# Designing an antibody Fv against an Alteromonadales polyketide cyclase/dehydrase/lipid transport protein

Target sequence (residues cited without a prefix): MEFSIVSSISNNSLRFSSLEPEYVTVDLSGVVSASVRVCTYTDENGISNWLNKLASFSKPWKSVIEWQSLESQFSISATCSSLGEVRLSFQLSDMHGHPEEWHVTSSILTDFGQLPVLAKQAERFFNHART

Starting Fv (heavy chain H:, light chain L:, each numbered sequentially): VH: QVQLQESGPGLVAPSQSLSITCTVSGFSLTRYSVNWVRQPPGKGLEWLGMIEPNGDKTYNSALKSRLSISKDNSKSQVFLKMNSLHTDDTARYYCARSDGSVIVYWGQGTTVTVSS VL: DIVLTQSPASLSASVGETVTITCRASGNIRHFLAWYQQKQGKSPQLLVYYADDLFDGVPSRFSGSGSGTQYSLKINSLQPDDFGSYYCQHFLGTSTFGGGTKLEIK

Modelled complex:
Amino acid sequence: MEFSIVSSISNNSLRFSSLEPEYVTVDLSGVVSASVRVCTYTDENGISNWLNKLASFSKPWKSVIEWQSLESQFSISATCSSLGEVRLSFQLSDMHGHPEEWHVTSSILTDFGQLPVLAKQAERFFNHART
Amino acid sequence: QVQLQESGPGLVAPSQSLSITCTVSGFSLTRYSVNWVRQPPGKGLEWLGMIEPNGDKTYNSALKSRLSISKDNSKSQVFLKMNSLHTDDTARYYCARSDGSVIVYWGQGTTVTVSS
Amino acid sequence: DIVLTQSPASLSASVGETVTITCRASGNIRHFLAWYQQKQGKSPQLLVYYADDLFDGVPSRFSGSGSGTQYSLKINSLQPDDFGSYYCQHFLGTSTFGGGTKLEIK
């Protein structure tokens, strides 16, 4: 079982897989590849709720809408242009406090009309793992 | 400066195939979607389809079996092919860029006449 | 497939009048509706997107409204440059244009 957000302009993608009670694996692939196991403790539906919030707007919004994992291995924000171009800006990071700590920052473009589909797919993924 | 320019055959016989090229400048086809729209003489606009930056395509369902959209990003060109032409396919054919999901920039169009 | 029905199909009006053009969708299209102006012999130009957002450079006498299945374009205080054809467009996934409204000078 997995859920992916695929760029509308390239082969870049974010993939969510291996859902556990307090963890999910997040993979960036495309030009850059990175993988991190993200702690979701205290907010296990946070990614799904964040997408549902984005999908709830009837028209493009003007603010920055964010979600971040508890231990900061994954953070993501969404902006939307007036014409409906959605930019998902994110950071993957790991090994915090260690000499080999790393960070990857990138973006994926999608469009406003795709947000309801993405939110449904995310909801299915995060709810399925509970059963 | 964003520009789109259509180039087509002008006159085509029925049952043959139509090929139109849209040459773009001032933007990259790896960044913006391009739509095809036609307008028969004296009639309204009809959306034919689009191609996204990643190469995904969407077509007008009524015409899908006869349409093919493709592109060459390095040449800044988008292609429309339509098979099995009928005289009702006589129209002015436009290519148009979308920003997000909204069509914003249009070419000037090229007229294609389907006649014996 | 969504069908857009524009009315009226044609309209005559004088400079200075206010006119309203309507677009009815066969199903709920939320706010995924745009309005275009096309002058004789020219390409269409965007006026309004997401039902009621005015595109940059379009005069404020143009306004869009509506939701669900019913949408309108209003043009206040018509100018000579406003005569031409007007089209609504649905743009979620596939796209559909309305049949058009020809606005002529009286």

Nothing here was measured in the laboratory; all structures and effects on binding are a model's predictions.

## Round 1: L:Y49→M and L:D52→F

This variant is predicted to bind far more weakly than the starting design, which remains the baseline. In that design, framework residue L:Y49 hydrogen-bonds to S82 and lies against S82 and L83, while L:D52 in CDR-L2 forms a salt bridge with K59. The variant cannot be placed reliably on the target. Methionine lacks the polar ring and phenylalanine lacks the charge, so either loss could be responsible.

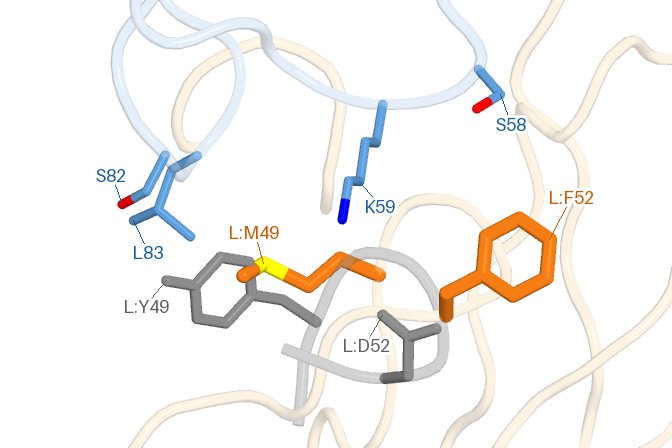
L:Y49→M and L:D52→F near S58, K59, S82 and L83, with old side chains gray, new ones orange and target residues blue. Throughout, dashed lines are the polar contacts of just the one model drawn; the description keeps to bonds found in a majority of the models.

## Round 2: H:P53→S and L:L92→Y

The pair comes out behind in the prediction and is dropped. In CDR-H2, serine keeps the proline's contact with I9 and adds a hydrogen bond to the S8 backbone, but neighboring H:N54 loses its hold on I9. In CDR-L3, leucine rests against G113, whereas tyrosine finds no lasting partner. The lost packing may outweigh the new bond.

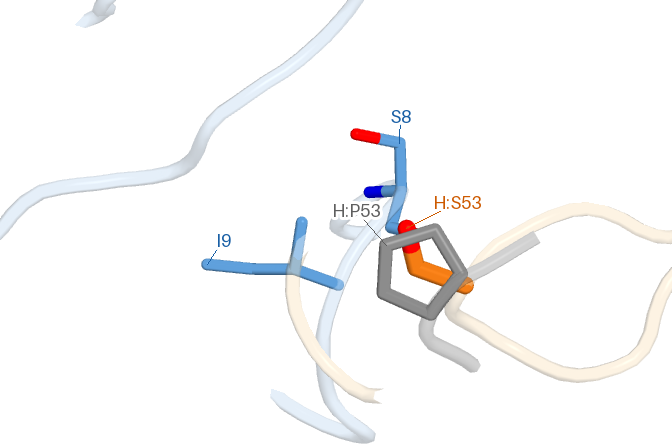
H:P53→S beside target residues S8 and I9.

## Round 3: H:E52→I and H:N54→K

Together these CDR-H2 changes are predicted to boost binding, and they enter the baseline. Isoleucine only grazes S8, as glutamate did. Lysine retains the asparagine's hydrogen bond to the S7 backbone and its packing against S8 and I9. However, a backbone-to-backbone bond with S8 disappears, as does a bond from L:R30 to the F57 backbone. These contacts do not explain the gain, and neither change can be credited alone.

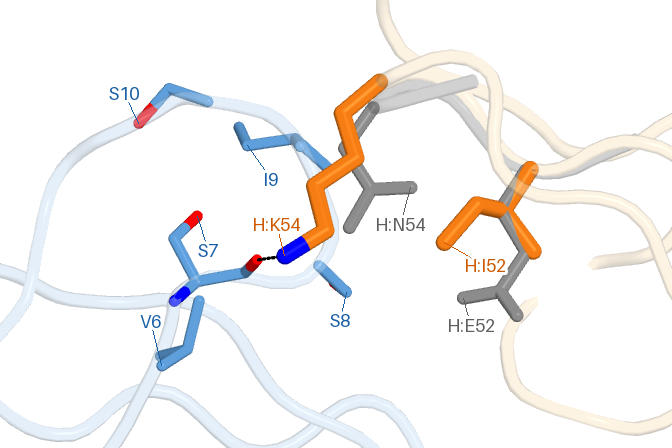
H:E52→I and H:N54→K along the target segment V6 to S10.

## Round 4: H:R31→N and L:Y50→L

By the score, this variant is greatly inferior, so the baseline stands. H:R31 in CDR-H1 forms a salt bridge with E85, and L:Y50 in CDR-L2 nestles among K59, P60, L83, G84 and F112. With both replaced, the model finds no dependable binding arrangement. Asparagine cannot supply the positive charge, and leucine probably covers the patch less well than a broad, flat ring.

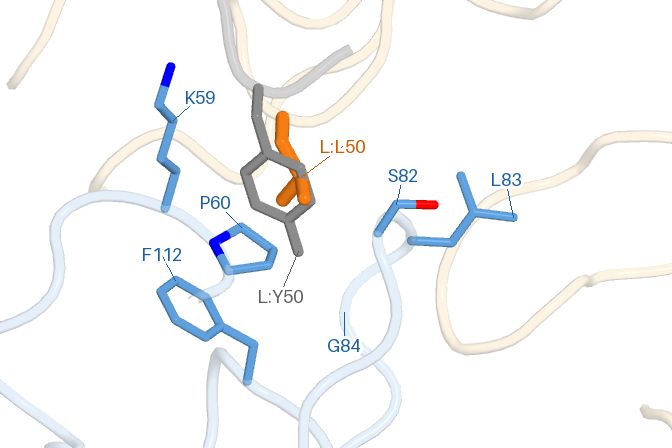
L:Y50→L amid K59, P60, S82, L83, G84 and F112.

## Round 5: L:Y49→H

With this single change the Fv is predicted to bind more tightly, giving a new baseline. By this stage the framework tyrosine lies against S82 and L83 but no longer shows its original hydrogen bond. Histidine keeps both packing contacts and bonds to the S82 backbone. Its smaller ring seems to put a polar atom in a better position while preserving a flat face, features that methionine could not offer in round 1.

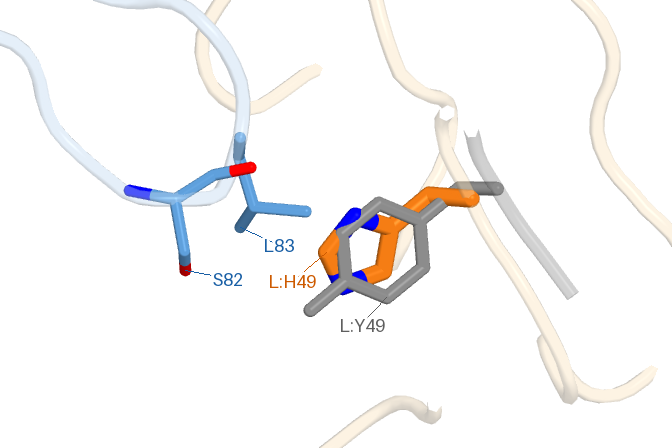
L:Y49→H next to S82 and L83.

## Round 6: H:G100→D and H:V102→T

These CDR-H3 changes are predicted to diminish binding severely and are discarded. H:G100 skims L83, G84, E85 and D111, while H:V102 packs against L83. The variant's position on the target is too uncertain to read contacts from. Aspartate would plausibly add bulk and negative charge beside two target carboxylates, and threonine would bring a hydroxyl to a hydrophobic contact.

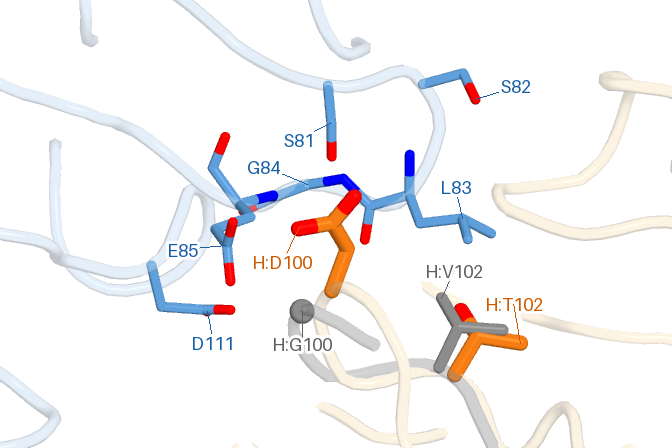
H:G100→D and H:V102→T, laid onto the earlier design's pose, with S81 to E85 and D111.

## Round 7: H:R31→E and L:H31→N

The prediction puts this variant behind the baseline, and it is set aside. Reversing the charge of H:R31 removes the E85 salt bridge, leaving a glutamate that merely brushes I9. H:D99 now also sits near the like-charged E85. In CDR-L1, asparagine trades the histidine's packing on K59 for a hydrogen bond to the S58 backbone. Elsewhere, L:Y50 loses contact with K59, and H:S101 loses a backbone hydrogen bond with D111. Poorer charge matching around E85 is a likely contributor.

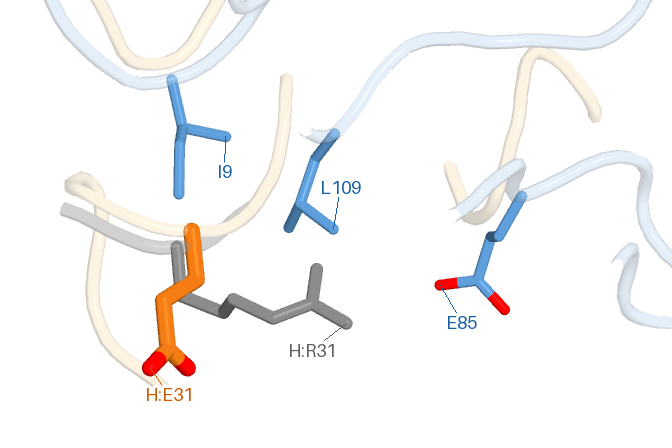
H:R31→E with target residues I9, E85 and L109.

## Round 8: L:F32→D and L:Y50→F

Much weaker binding is predicted, and neither change is kept. L:F32 in CDR-L1 covers F112 and G113, adjoining the patch occupied by L:Y50. No trustworthy complex emerges for the variant. Aspartate would put a charge against a nonpolar surface, while phenylalanine keeps the ring at L:50 but lacks its hydroxyl. This round cannot tell whether that hydroxyl matters.

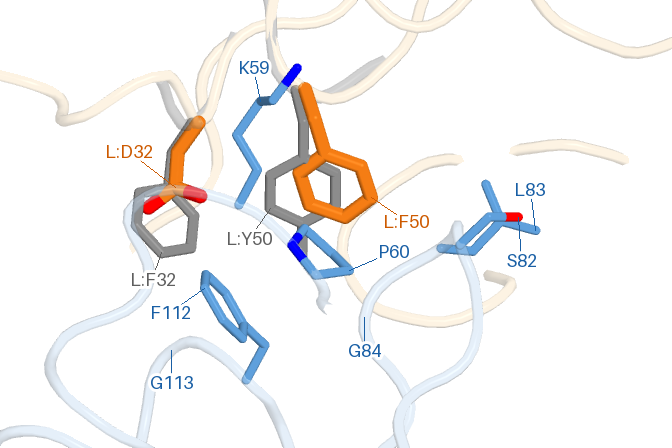
L:F32→D and L:Y50→F, superimposed on the earlier design's pose, with K59, P60, S82 to G84, F112 and G113.

## Round 9: H:S101→Y and L:L92→E

This pair is inferior by the score and goes no further. H:S101 in CDR-H3 hydrogen-bonds with D111, whereas tyrosine only leans against it. Glutamate at L:92 gives up the leucine's contact with G113, as tyrosine did in round 2. H:K54 also loses I9, L:Y50 loses K59, and H:D99 lies close to E85. The cost may be spread over several of these sites.

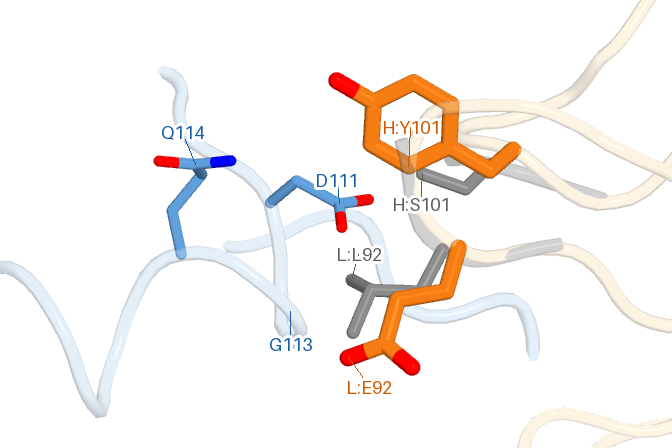
H:S101→Y and L:L92→E near D111, G113 and Q114.

## Round 10: H:P53→R and H:G100→H

The variant comes out far behind in the prediction, leaving the baseline unchanged. Yet it makes many new contacts. Arginine keeps the proline's packing on I9, hydrogen-bonds to S8 and forms a salt bridge with D111. Histidine goes beyond the glycine's light touch, pressing against G84 and E85 and bonding to E85 and D111. H:K54 gains a bond to the S10 backbone but loses I9, and H:S101 lets go of D111.

The contacts alone do not account for so large a drop. Since both replacements of H:G100 appear in poorly ranked variants, one possibility is that this site tolerates little side-chain bulk.

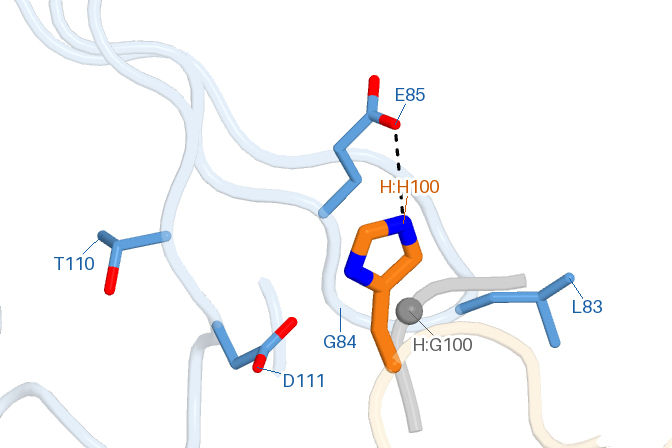
H:G100→H among L83, G84, E85, T110 and D111.

## Round 11: L:Y50→D

On its own, this change is predicted to diminish binding sharply, and the tyrosine stays. Its contacts with K59, P60, L83, G84 and F112 give way to a complex the model cannot settle on. Although aspartate might seem a good partner for K59, most of this patch is nonpolar and probably needs a large ring to cover it. Unlike rounds 4 and 8, this round isolates the importance of L:Y50.

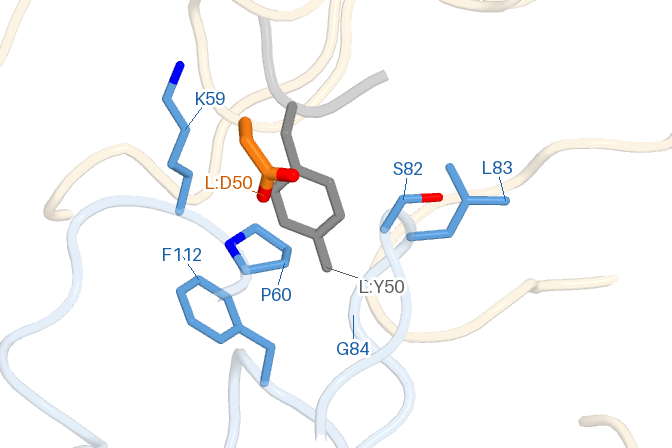
L:Y50→D with K59, P60, S82, L83, G84 and F112.

## Round 12: H:K54→N and L:H31→F

The Fv is predicted to bind more weakly with this pair, so the baseline holds. H:K54 bonds to the S7 backbone and lies along S8, I9 and S10, while the restored asparagine only grazes S8 and I9. Phenylalanine at L:31 keeps the histidine's contact with K59 and adds S58, but H:S101 loses its bonds with D111. The result is consistent with lysine's longer reach being useful, though the second change prevents a firm conclusion.

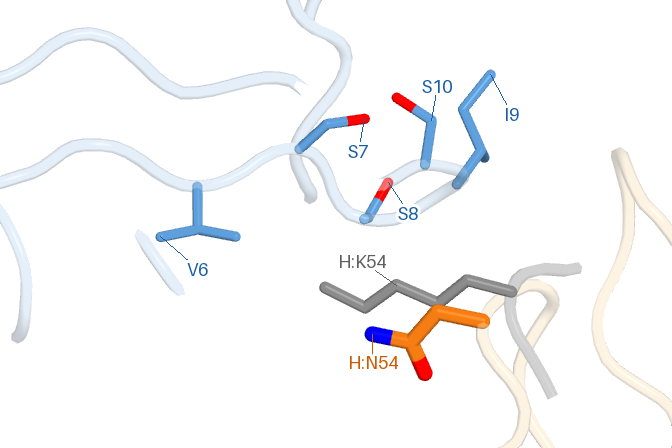
H:K54→N beside V6, S7, S8, I9 and S10.

## Round 13: H:I52→K and L:G93→N

This variant is superior by the score and becomes the baseline. Lysine at H:52 makes no persistent target contact, where isoleucine brushed S8. Asparagine in CDR-L3 just reaches Q114, where glycine had no steady partner. Meanwhile H:K54 gains a hydrogen bond to the S10 backbone, and H:S101 loses its bonds with D111, which therefore appear dispensable. The benefit may be indirect, perhaps through loop positioning, and cannot be assigned to either change.

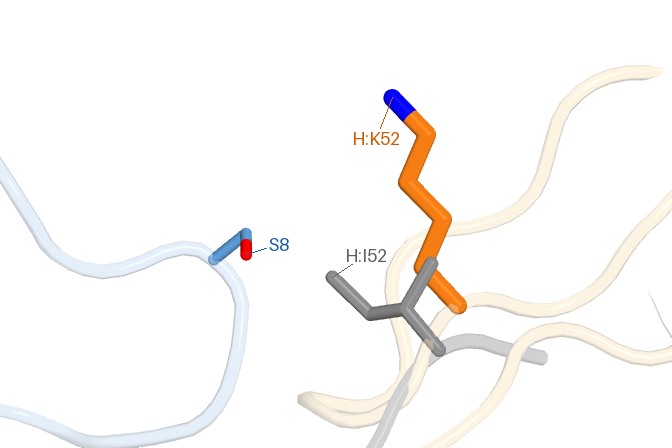
H:I52→K near target residue S8.

## Round 14: H:V102→F and L:D52→Y

Predicted binding is far weaker, and both changes are rejected. Phenylalanine still packs on L83, as valine did, and H:S101 gains a backbone-to-backbone bond with that residue. However, H:D99 and H:V104 both lose contact with L83, suggesting that the larger ring displaces its neighbors. Tyrosine at L:52 forfeits the K59 salt bridge and gains nothing steady in return.

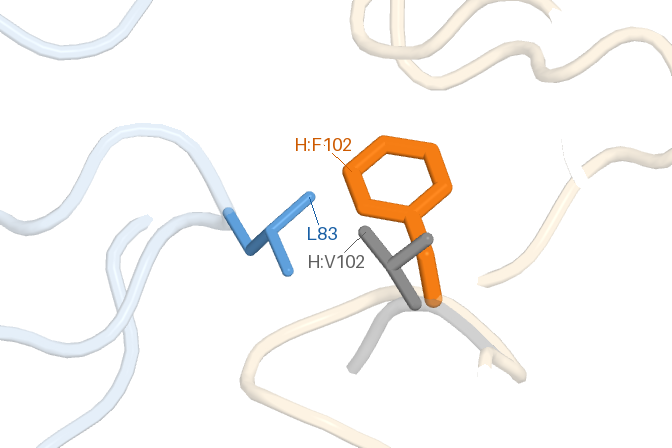
H:V102→F against target residue L83.

## The final design

The best design is the baseline from round 13. Relative to the start, it carries H:E52→K, H:N54→K, L:Y49→H and L:G93→N. It is predicted to bind far more tightly, with a confidently modelled interface.

Final Fv sequence: VH: QVQLQESGPGLVAPSQSLSITCTVSGFSLTRYSVNWVRQPPGKGLEWLGMIKPKGDKTYNSALKSRLSISKDNSKSQVFLKMNSLHTDDTARYYCARSDGSVIVYWGQGTTVTVSS VL: DIVLTQSPASLSASVGETVTITCRASGNIRHFLAWYQQKQGKSPQLLVHYADDLFDGVPSRFSGSGSGTQYSLKINSLQPDDFGSYYCQHFLNTSTFGGGTKLEIK

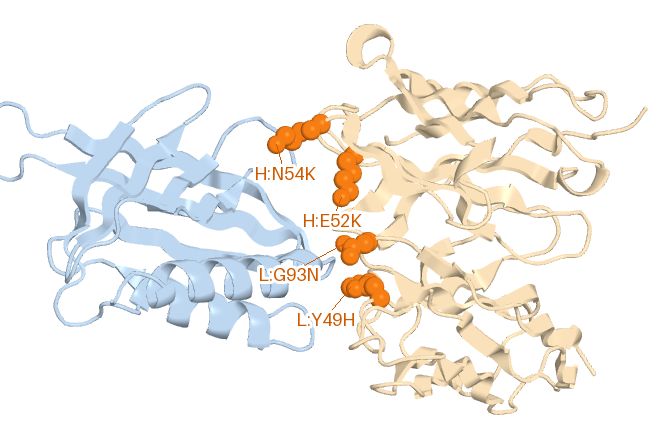
The whole final complex, with the target pale blue, the binder pale orange and side chains that differ from the start as orange spheres.

## What this target wants from a binder

The predictions favor close packing around L83 and its neighbors. L:Y50 covers the patch from K59 to F112 and, in the final model, bonds to the L83 backbone. Beside it, a small polar ring, L:H49, packs on S82 and L83 and bonds to the S82 backbone. These two positions are the only ones tested by single changes, so the remaining preferences are less certain.

H:D99 and the compact hydrophobic side chains H:V102 and H:V104 complete the contact with L83. Aromatic L:F32 covers F112 and G113, and aliphatic L:L92 also rests on G113. Complementary charges flank this core, with H:R31 meeting E85 and both L:D52 and L:D53 meeting K59. Along the S7 to S10 loop, the favored design has H:P53 against I9 and the long H:K54 bonding to the target backbone.

The predictions argue against acidic residues on the nonpolar patch or near E85, added bulk at H:100 or H:102, and giving up the salt bridges to K59 and E85. New hydrogen bonds do not guarantee an advantage, and are favored most clearly when the existing packing survives.